Interviewer: The target is chorismate mutase from Rhodococcus: MTAVAEPGTTDSELPRLRADIDGLDAELLAVVRRRIALERRIGQLRVGTGAPRVTHAHDMSVIRRYAAELGEDGTALALVLLRLR

The starting antibody Fv, numbered sequentially along each chain (H: heavy, L: light, target residues unprefixed), is: VH: EVQLVESGGGLVQPGGSLRLSCAASGFDKDSFLMNWVRQAPGKGLEWVGQIIIFKDLATTHYAESVKGRFTISRDDSKNSLYLQMNSLKTEDTAVYYCARGDVYSSGGIEYWGQGTTVTVSS VL: DIVMTQTPLSLSVTPGQPASISCKSSQSLLYSDDYTFFNWVLQKPGQSPQRLIYEASNRDSGVPDRFSGSGSGTDFTLKISRVEAEDVGVYYCMQDYDDPTFGQGTKLEIK

Predicted starting complex, target first:
Amino acid sequence: MTAVAEPGTTDSELPRLRADIDGLDAELLAVVRRRIALERRIGQLRVGTGAPRVTHAHDMSVIRRYAAELGEDGTALALVLLRLR
Amino acid sequence: EVQLVESGGGLVQPGGSLRLSCAASGFDKDSFLMNWVRQAPGKGLEWVGQIIIFKDLATTHYAESVKGRFTISRDDSKNSLYLQMNSLKTEDTAVYYCARGDVYSSGGIEYWGQGTTVTVSS
Amino acid sequence: DIVMTQTPLSLSVTPGQPASISCKSSQSLLYSDDYTFFNWVLQKPGQSPQRLIYEASNRDSGVPDRFSGSGSGTDFTLKISRVEAEDVGVYYCMQDYDDPTFGQGTKLEIK
């Protein structure tokens, strides 16, 4: 048997890979929602003790961490996450 | 050569409003921290508020003494930043500086403008 | 707010002699990622402020090496090894760990 792979083989793989991405996106959104809840609880606890809701040092550390992994796109992601809280 | 130029200062009565502008030139980056810092006559420096800008994203944060009265914004052309000051008090009399820093690394107040004077007096 | 306390508030120095300014913060400025959110700022007579030192010990571009910053946590020091006439002005310590706050300033004069 000497059959060569046909374009139809990639057609069945594409729907599977797209479904895998959909699953990863669901996981990502769930983690983001948990992160939002934690950041809001931290902010509430800080305000309750008289501290400012936002800490620049923490925000900068988040930005640096994401930028180190993902470059400028990491910075953008970090800023969006910080805004969502 | 980097330059920050504030404008819009003047004399205003208590309860009045003013809008200050901060024009930047010579900067290469679309992403930055911009702070407003003020200095009352014969006094030290007091932070007023901050805007973090990354491309089209922006977030703001304010000192408690001005929260609800002052607003930092960006013009539609993205050439200038504004400090809108409402419900002004005599205690707001100061030279107002805009000061710019890097989002990524160094302290958020690296470059300072020349300042613009606001006098709140009856 | 984090309180920044400078000492002395005034300093008169013979040219060529050393000078030292201390600043204490009401809480640690060291974050868990090892960054220290402490800076020194100079305002020369009739001028706007300019940053001298960032992250406690790093000199800004164009700042002479006679200026050095040191310290950790809550206790910080600015030293000028040999004071020159151009060094006159008011020196402010500043934290940006939280909402930025400044020390009261130290006025440096030549005697």
């Amino acid at each position: 048997m000497t059959a060569v792979a046909e374009p139809g083989t990639t057609d069945s793989e594409l729907p599977r890979l797209r479904a895998d991405i959909d699953g990863l996106d669901a996981e990502l959104l769930a983690v983001v929602r948990r992160r939002i809840a934690l950041e809001r609880r931290i902010g509430q606890l800080r305000v309750g003790t008289g501290a400012p809701r936002v800490t620049h040092a923490h925000d900068m550390s988040v930005i640096r961490r994401y930028a180190a992994e993902l470059g400028e796109d990491g910075t953008a992601l970090a800023l969006v996450l910080l805004r969502l809280r | 050569e980097v330059q920050l130029v504030e404008s819009g200062g003047g004399l205003v009565q208590p309860g009045g409003s003013l809008r200050l502008s901060c024009a930047a030139s010579g900067f290469d980056k679309d992403s930055f921290l911009m702070n407003w810092v003020r200095q009352a006559p014969g006094k030290g420096l007091e932070w007023v508020g901050q805007i973090i800008i990354f491309k089209d994203l922006a977030t703001t944060h304010y000192a408690e003494s001005v929260k609800g009265r002052f607003t930092i914004s960006r013009d539609d052309s993205k050439n200038s930043l504004y400090l809108q000051m409402n419900s002004l008090k005599t205690e707001d009399t100061a030279v107002y500086y805009c000061a710019r820093g890097d989002v990524y690394s160094s302290g958020g107040i690296e470059y300072w403008g020349q300042g613009t004077t606001v006098t709140v007096s009856s | 707010d984090i309180v920044m306390t400078q000492t002395p508030l005034s300093l008169s120095v013979t040219p060529g002699q050393p000078a030292s300014i201390s600043c204490k913060s009401s809480q640690s400025l060291l974050y868990s990622d090892d960054y220290t959110f402490f800076n020194w700022v100079l305002q020369k007579p009739g001028q706007s402020p300019q940053r001298l030192i960032y992250e406690a010990s790093n000199r800004d571009s164009g700042v002479p090496d006679r200026f050095s910053g040191s310290g950790s946590g809550t206790d910080f020091t600015l030293k000028i090894s040999r004071v020159e006439a151009e060094d006159v002005g008011v020196y402010y310590c500043m934290q940006d760990y939280d909402d930025p706050t400044f020390g009261q300033g130290t006025k440096l004069e030549i005697k």

Designer: All structures and binding outcomes here are computed predictions, not measurements.

Interviewer: Is there any binding penalty from L:D33T/L:Y35W in CDR-L1?

Designer: None is predicted, and no bonus either. L:D33 gives up its salt bridge with R64 and its contact with S61. The tryptophan keeps the tyrosine's contact with R64 and adds M60, while L:Y31 gains a hydrogen bond to S61. These changes may cancel out. The starting design remains our template.

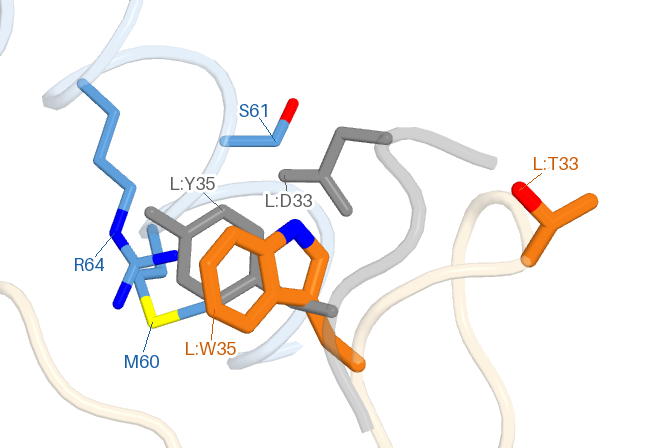
L:D33T/L:Y35W near M60, S61 and R64, with old side chains gray, new ones orange and target residues blue. Throughout, dashed lines are the polar contacts of just the one model drawn; the description keeps to bonds found in a majority of the models.

Interviewer: After H:I52L in CDR-H2, does the binder attach better?

Designer: No, it is modelled to attach about as before. Both isomers rest against L79, which may explain the tolerance, although H:L57 loses touch with V80. The template keeps isoleucine.

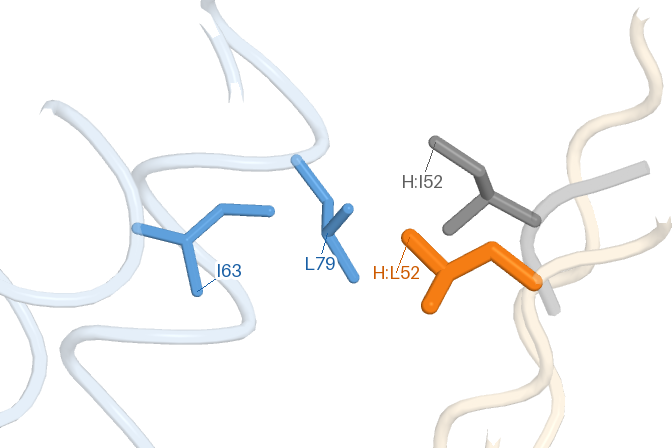
H:I52L beside target residues I63 and L79.

Interviewer: Is binding lower or higher after L:D96L/L:Y97N in CDR-L3?

Designer: Lower, by prediction. In the template, L:D96 touches H56, while L:Y97 lies against T55 and A57 and forms backbone hydrogen bonds with H56 and A57. This design cannot be placed reliably on the target, so its contacts offer no explanation.

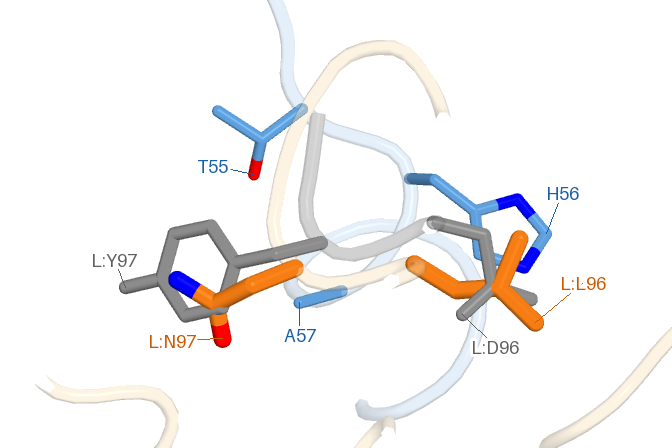
L:D96L/L:Y97N with target residues T55, H56 and A57.

Interviewer: Is L:F37Y/L:Y97V a favourable change?

Designer: Yes, it is predicted to be favourable, and it becomes the template. In CDR-L1, L:Y37 keeps the ring's contacts with H56 and A57, loses M60 and adds a hydrogen bond to R64. L:V97 sheds the tyrosine's packing but preserves the backbone bonds, and L:Y31 loses contact with S61. The new hydroxyl plausibly helps, but neither substitution can be credited alone.

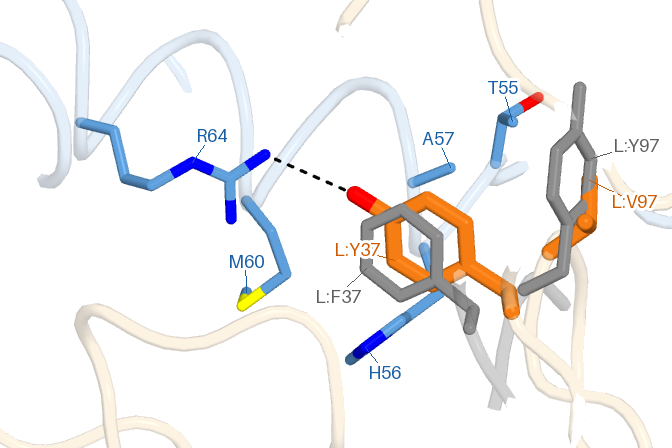
L:F37Y/L:Y97V among target residues T55, H56, A57, M60 and R64.

Interviewer: Say what H:F54L in CDR-H2 does to the interaction.

Designer: It loosens the modelled interaction. Phenylalanine spans E72, T75, A76 and L79 along a helix, whereas leucine reaches only T75 and A76. A broad ring seems to cover this surface better.

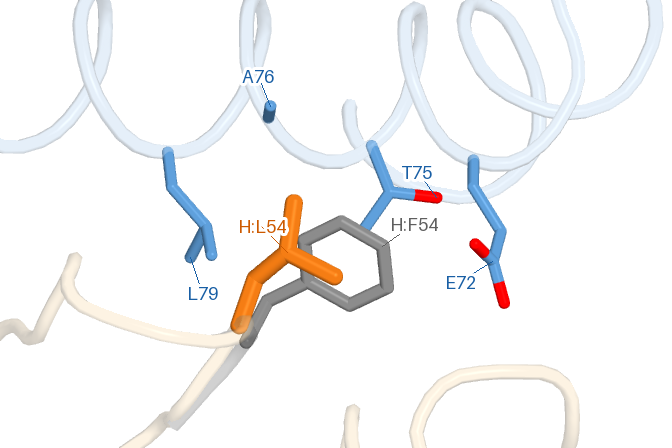
H:F54L against target residues E72, T75, A76 and L79.

Interviewer: If we swap in L:D33H/L:Y37P, does the binder hold on any differently?

Designer: Yes, it is expected to lose much of its hold, and no dependable bound structure emerges. The substitutions remove two polar partners of R64 and the ring that meets H56 and A57. Proline might also distort the backbone.

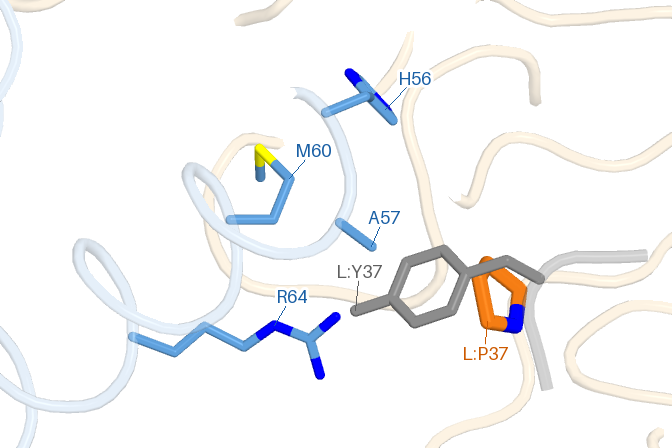
The L:Y37P substitution with target residues H56, A57, M60 and R64.

Interviewer: Any penalty from L:D96L on its own?

Designer: None; it's a predicted bonus, and the template takes it. Aspartate sits against H56, while leucine only grazes H56 and A57. However, H:S106 gains a backbone hydrogen bond to H56, and L:Y37 meets M60. Removing a charge may let these neighbours settle. The earlier loss with L:D96L/L:Y97N therefore probably reflects the asparagine or the different template.

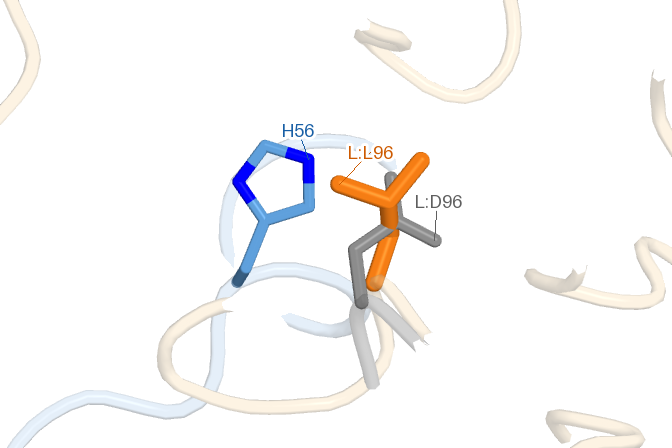
L:D96L next to target residue H56.

Interviewer: Does the binder attach better with H:L33I/H:Y104A, in CDR-H1 and CDR-H3?

Designer: No, far less well in the prediction. Either residue at H:33 touches M60. But H:Y104 lies against I63, A67 and T75 and hydrogen-bonds to T75, whereas alanine merely brushes R64. The bond from H:S106 to H56 also goes. Losing the tyrosine is the likelier cause, though no design isolates it.

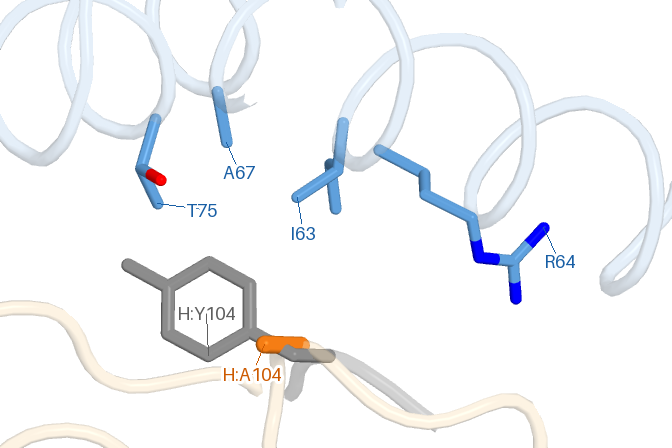
The H:Y104A substitution with target residues I63, R64, A67 and T75.

Interviewer: Is binding lower or higher after L:Y37T?

Designer: Predicted binding is much lower, and the binder's placement is uncertain. Threonine has a hydroxyl too, but is presumably too short to reach R64 or to replace the ring against H56, A57 and M60.

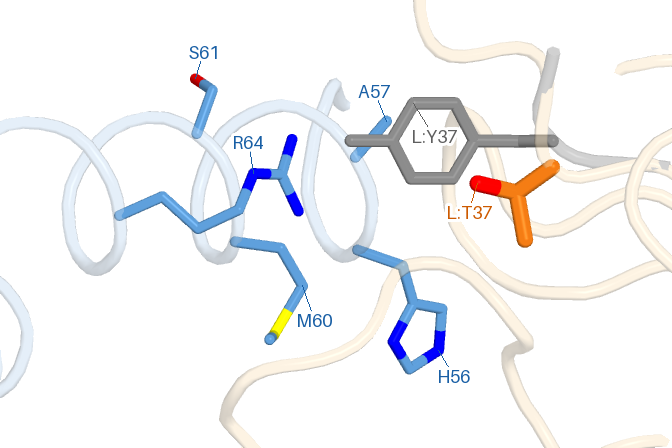
L:Y37T near target residues H56, A57, M60, S61 and R64.

Interviewer: Is H:T59F in CDR-H2 favourable for binding?

Designer: No, it is computed to be unfavourable. Threonine skims L79 and R83. Phenylalanine leans on R83, but H:I52 loses contact with I63, so the extra bulk may disturb neighbouring packing.

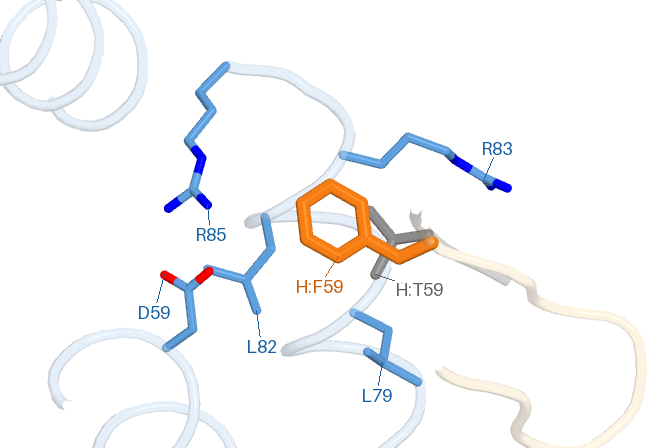
H:T59F with nearby target residues, including L79 and R83.

Interviewer: What does H:I109F in CDR-H3 do to the interaction?

Designer: It tightens the predicted interaction and joins the template. Neither side chain touches the target consistently, so the contacts don't explain the gain. The ring might support the loop's shape.

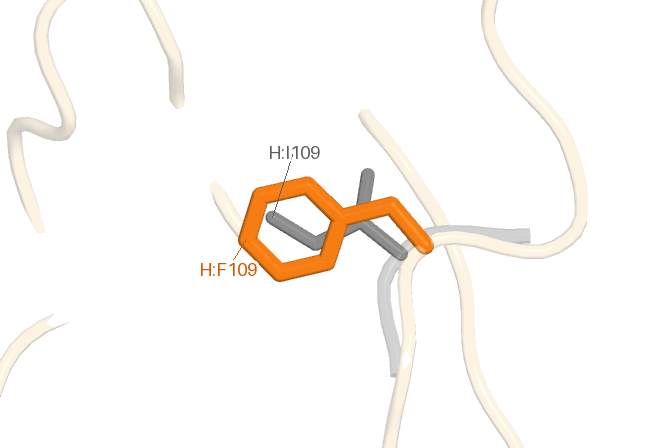
H:I109F, with no target residue close enough to be drawn.

Interviewer: If we swap in L:Y37W, does the hold change?

Designer: Yes, the modelled hold weakens greatly. Tryptophan touches H56, A57, M60 and R64, but lacks the tyrosine's hydrogen bond to R64. H:S106 also loses its bond to H56, though L:Y31 gains one to H58. The larger ring probably fits this polar arrangement poorly.

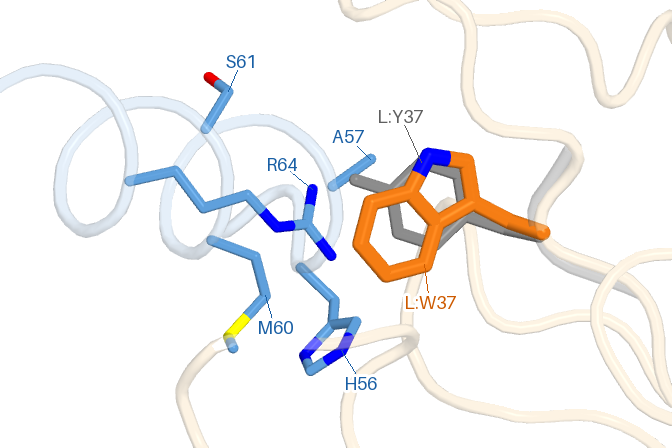
L:Y37W amid target residues H56, A57, M60, S61 and R64.

Interviewer: Does H:S105Q in CDR-H3 carry a binding penalty?

Designer: Yes, a penalty is predicted. Both residues make the same backbone hydrogen bond to R64, so the contacts leave the loss unexplained.

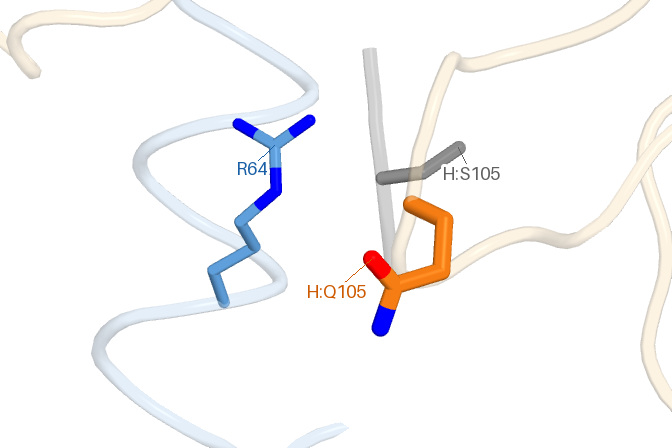
H:S105Q beside target residue R64.

Interviewer: After H:F54Y, does the binder attach better than before?

Designer: No, computed binding is about the same. Tyrosine adds a hydrogen bond to E72 but loses L79, and the salt bridge from H:K55 to E72 disappears. It looks like an even trade, and the template keeps phenylalanine.

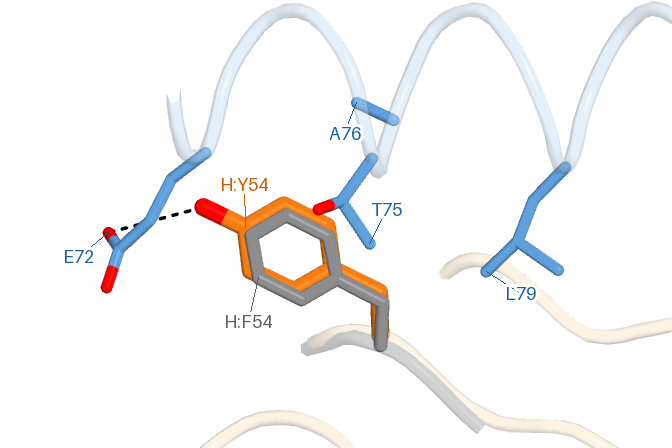
H:F54Y along target residues E72, T75, A76 and L79.

Interviewer: Is binding lower or higher with H:I52W?

Designer: Far lower, as modelled. Tryptophan keeps I63 and L79 and adds D59 and M60. Yet H:L33 loses M60, and H:S105 and H:S106 lose their backbone hydrogen bonds, although H:Y104 gains one to R64. The big ring seems to win its contacts by crowding its neighbours.

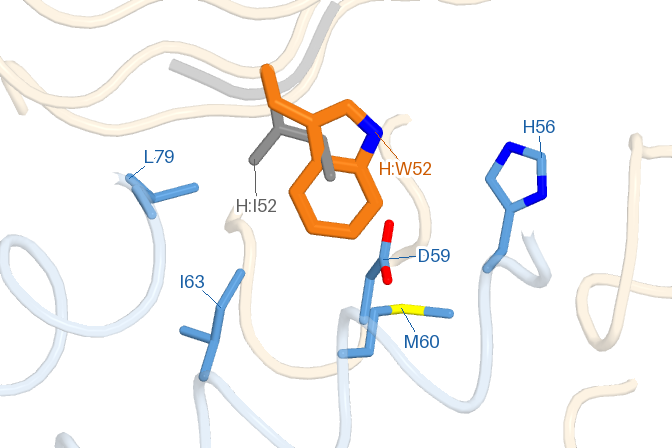
H:I52W among target residues H56, D59, M60, I63 and L79.

Interviewer: Is H:V103I in CDR-H3 a favourable substitution?

Designer: Yes, the prediction is favourable, and this design becomes the template. Valine lightly touches M60, I63 and R64; isoleucine is similarly glancing against M60, I63 and T75. The extra carbon may fill a little space, but such faint contacts cannot settle the reason.

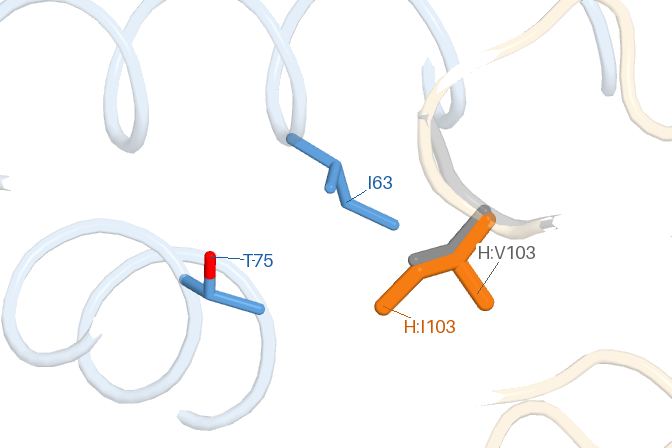
H:V103I near target residues I63 and T75.

Interviewer: Say what L:L96F does to the interaction.

Designer: It is expected to loosen it. Both side chains meet H56, but with phenylalanine, H:Q50 and H:S106 lose their hydrogen bonds to that histidine. New contacts, including H:L33 against H56, apparently fail to compensate.

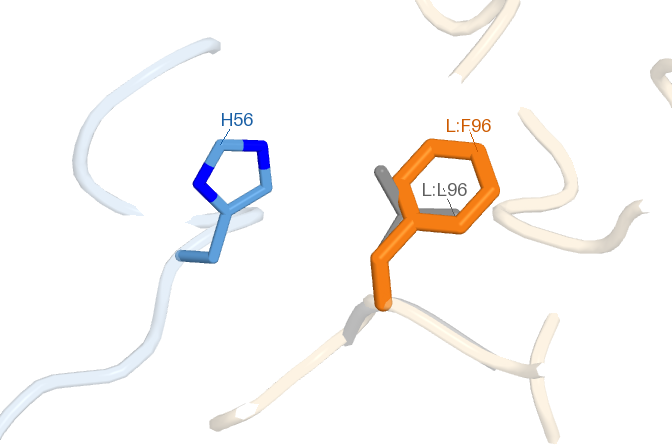
L:L96F beside target residue H56.

Interviewer: Which design comes out best overall?

Designer: The one carrying H:V103I/H:I109F/L:F37Y/L:D96L/L:Y97V. It has a confidently modelled interface and is predicted to bind far better than the start. Its sequence is: VH: EVQLVESGGGLVQPGGSLRLSCAASGFDKDSFLMNWVRQAPGKGLEWVGQIIIFKDLATTHYAESVKGRFTISRDDSKNSLYLQMNSLKTEDTAVYYCARGDIYSSGGFEYWGQGTTVTVSS VL: DIVMTQTPLSLSVTPGQPASISCKSSQSLLYSDDYTYFNWVLQKPGQSPQRLIYEASNRDSGVPDRFSGSGSGTDFTLKISRVEAEDVGVYYCMQLVDDPTFGQGTKLEIK

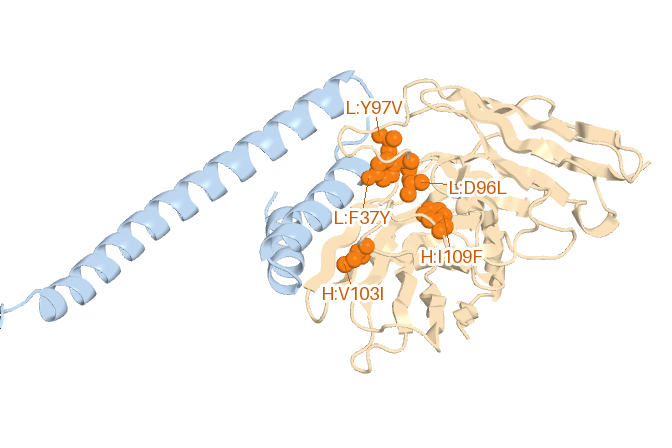
The final complex, with the target pale blue, the binder pale orange and side chains that differ from the start as orange spheres.

Interviewer: What does this target want from a binder?

Designer: The predictions favour tyrosine at L:37, covering H56, A57 and M60 while hydrogen-bonding to R64. Around H56, they prefer leucine at L:96 to aspartate or phenylalanine, and valine suffices for the backbone pairing at L:97.

On the heavy chain, they favour an aromatic ring at H:54 against T75 and A76, a medium aliphatic side chain at H:52 against L79, and probably tyrosine at H:104. Isoleucine at H:103 and phenylalanine at H:109 help despite little direct contact. Salt bridges from L:D33, L:D98 and H:K55 to R64, R46 and E72 complete the modelled interface, though the first and last appear tradeable.

The predictions argue against threonine or tryptophan at L:37, tryptophan at H:52, phenylalanine at H:59 and glutamine at H:105. In particular, avoid bulk that adds contacts at the cost of the hydrogen bonds around H56 and R64.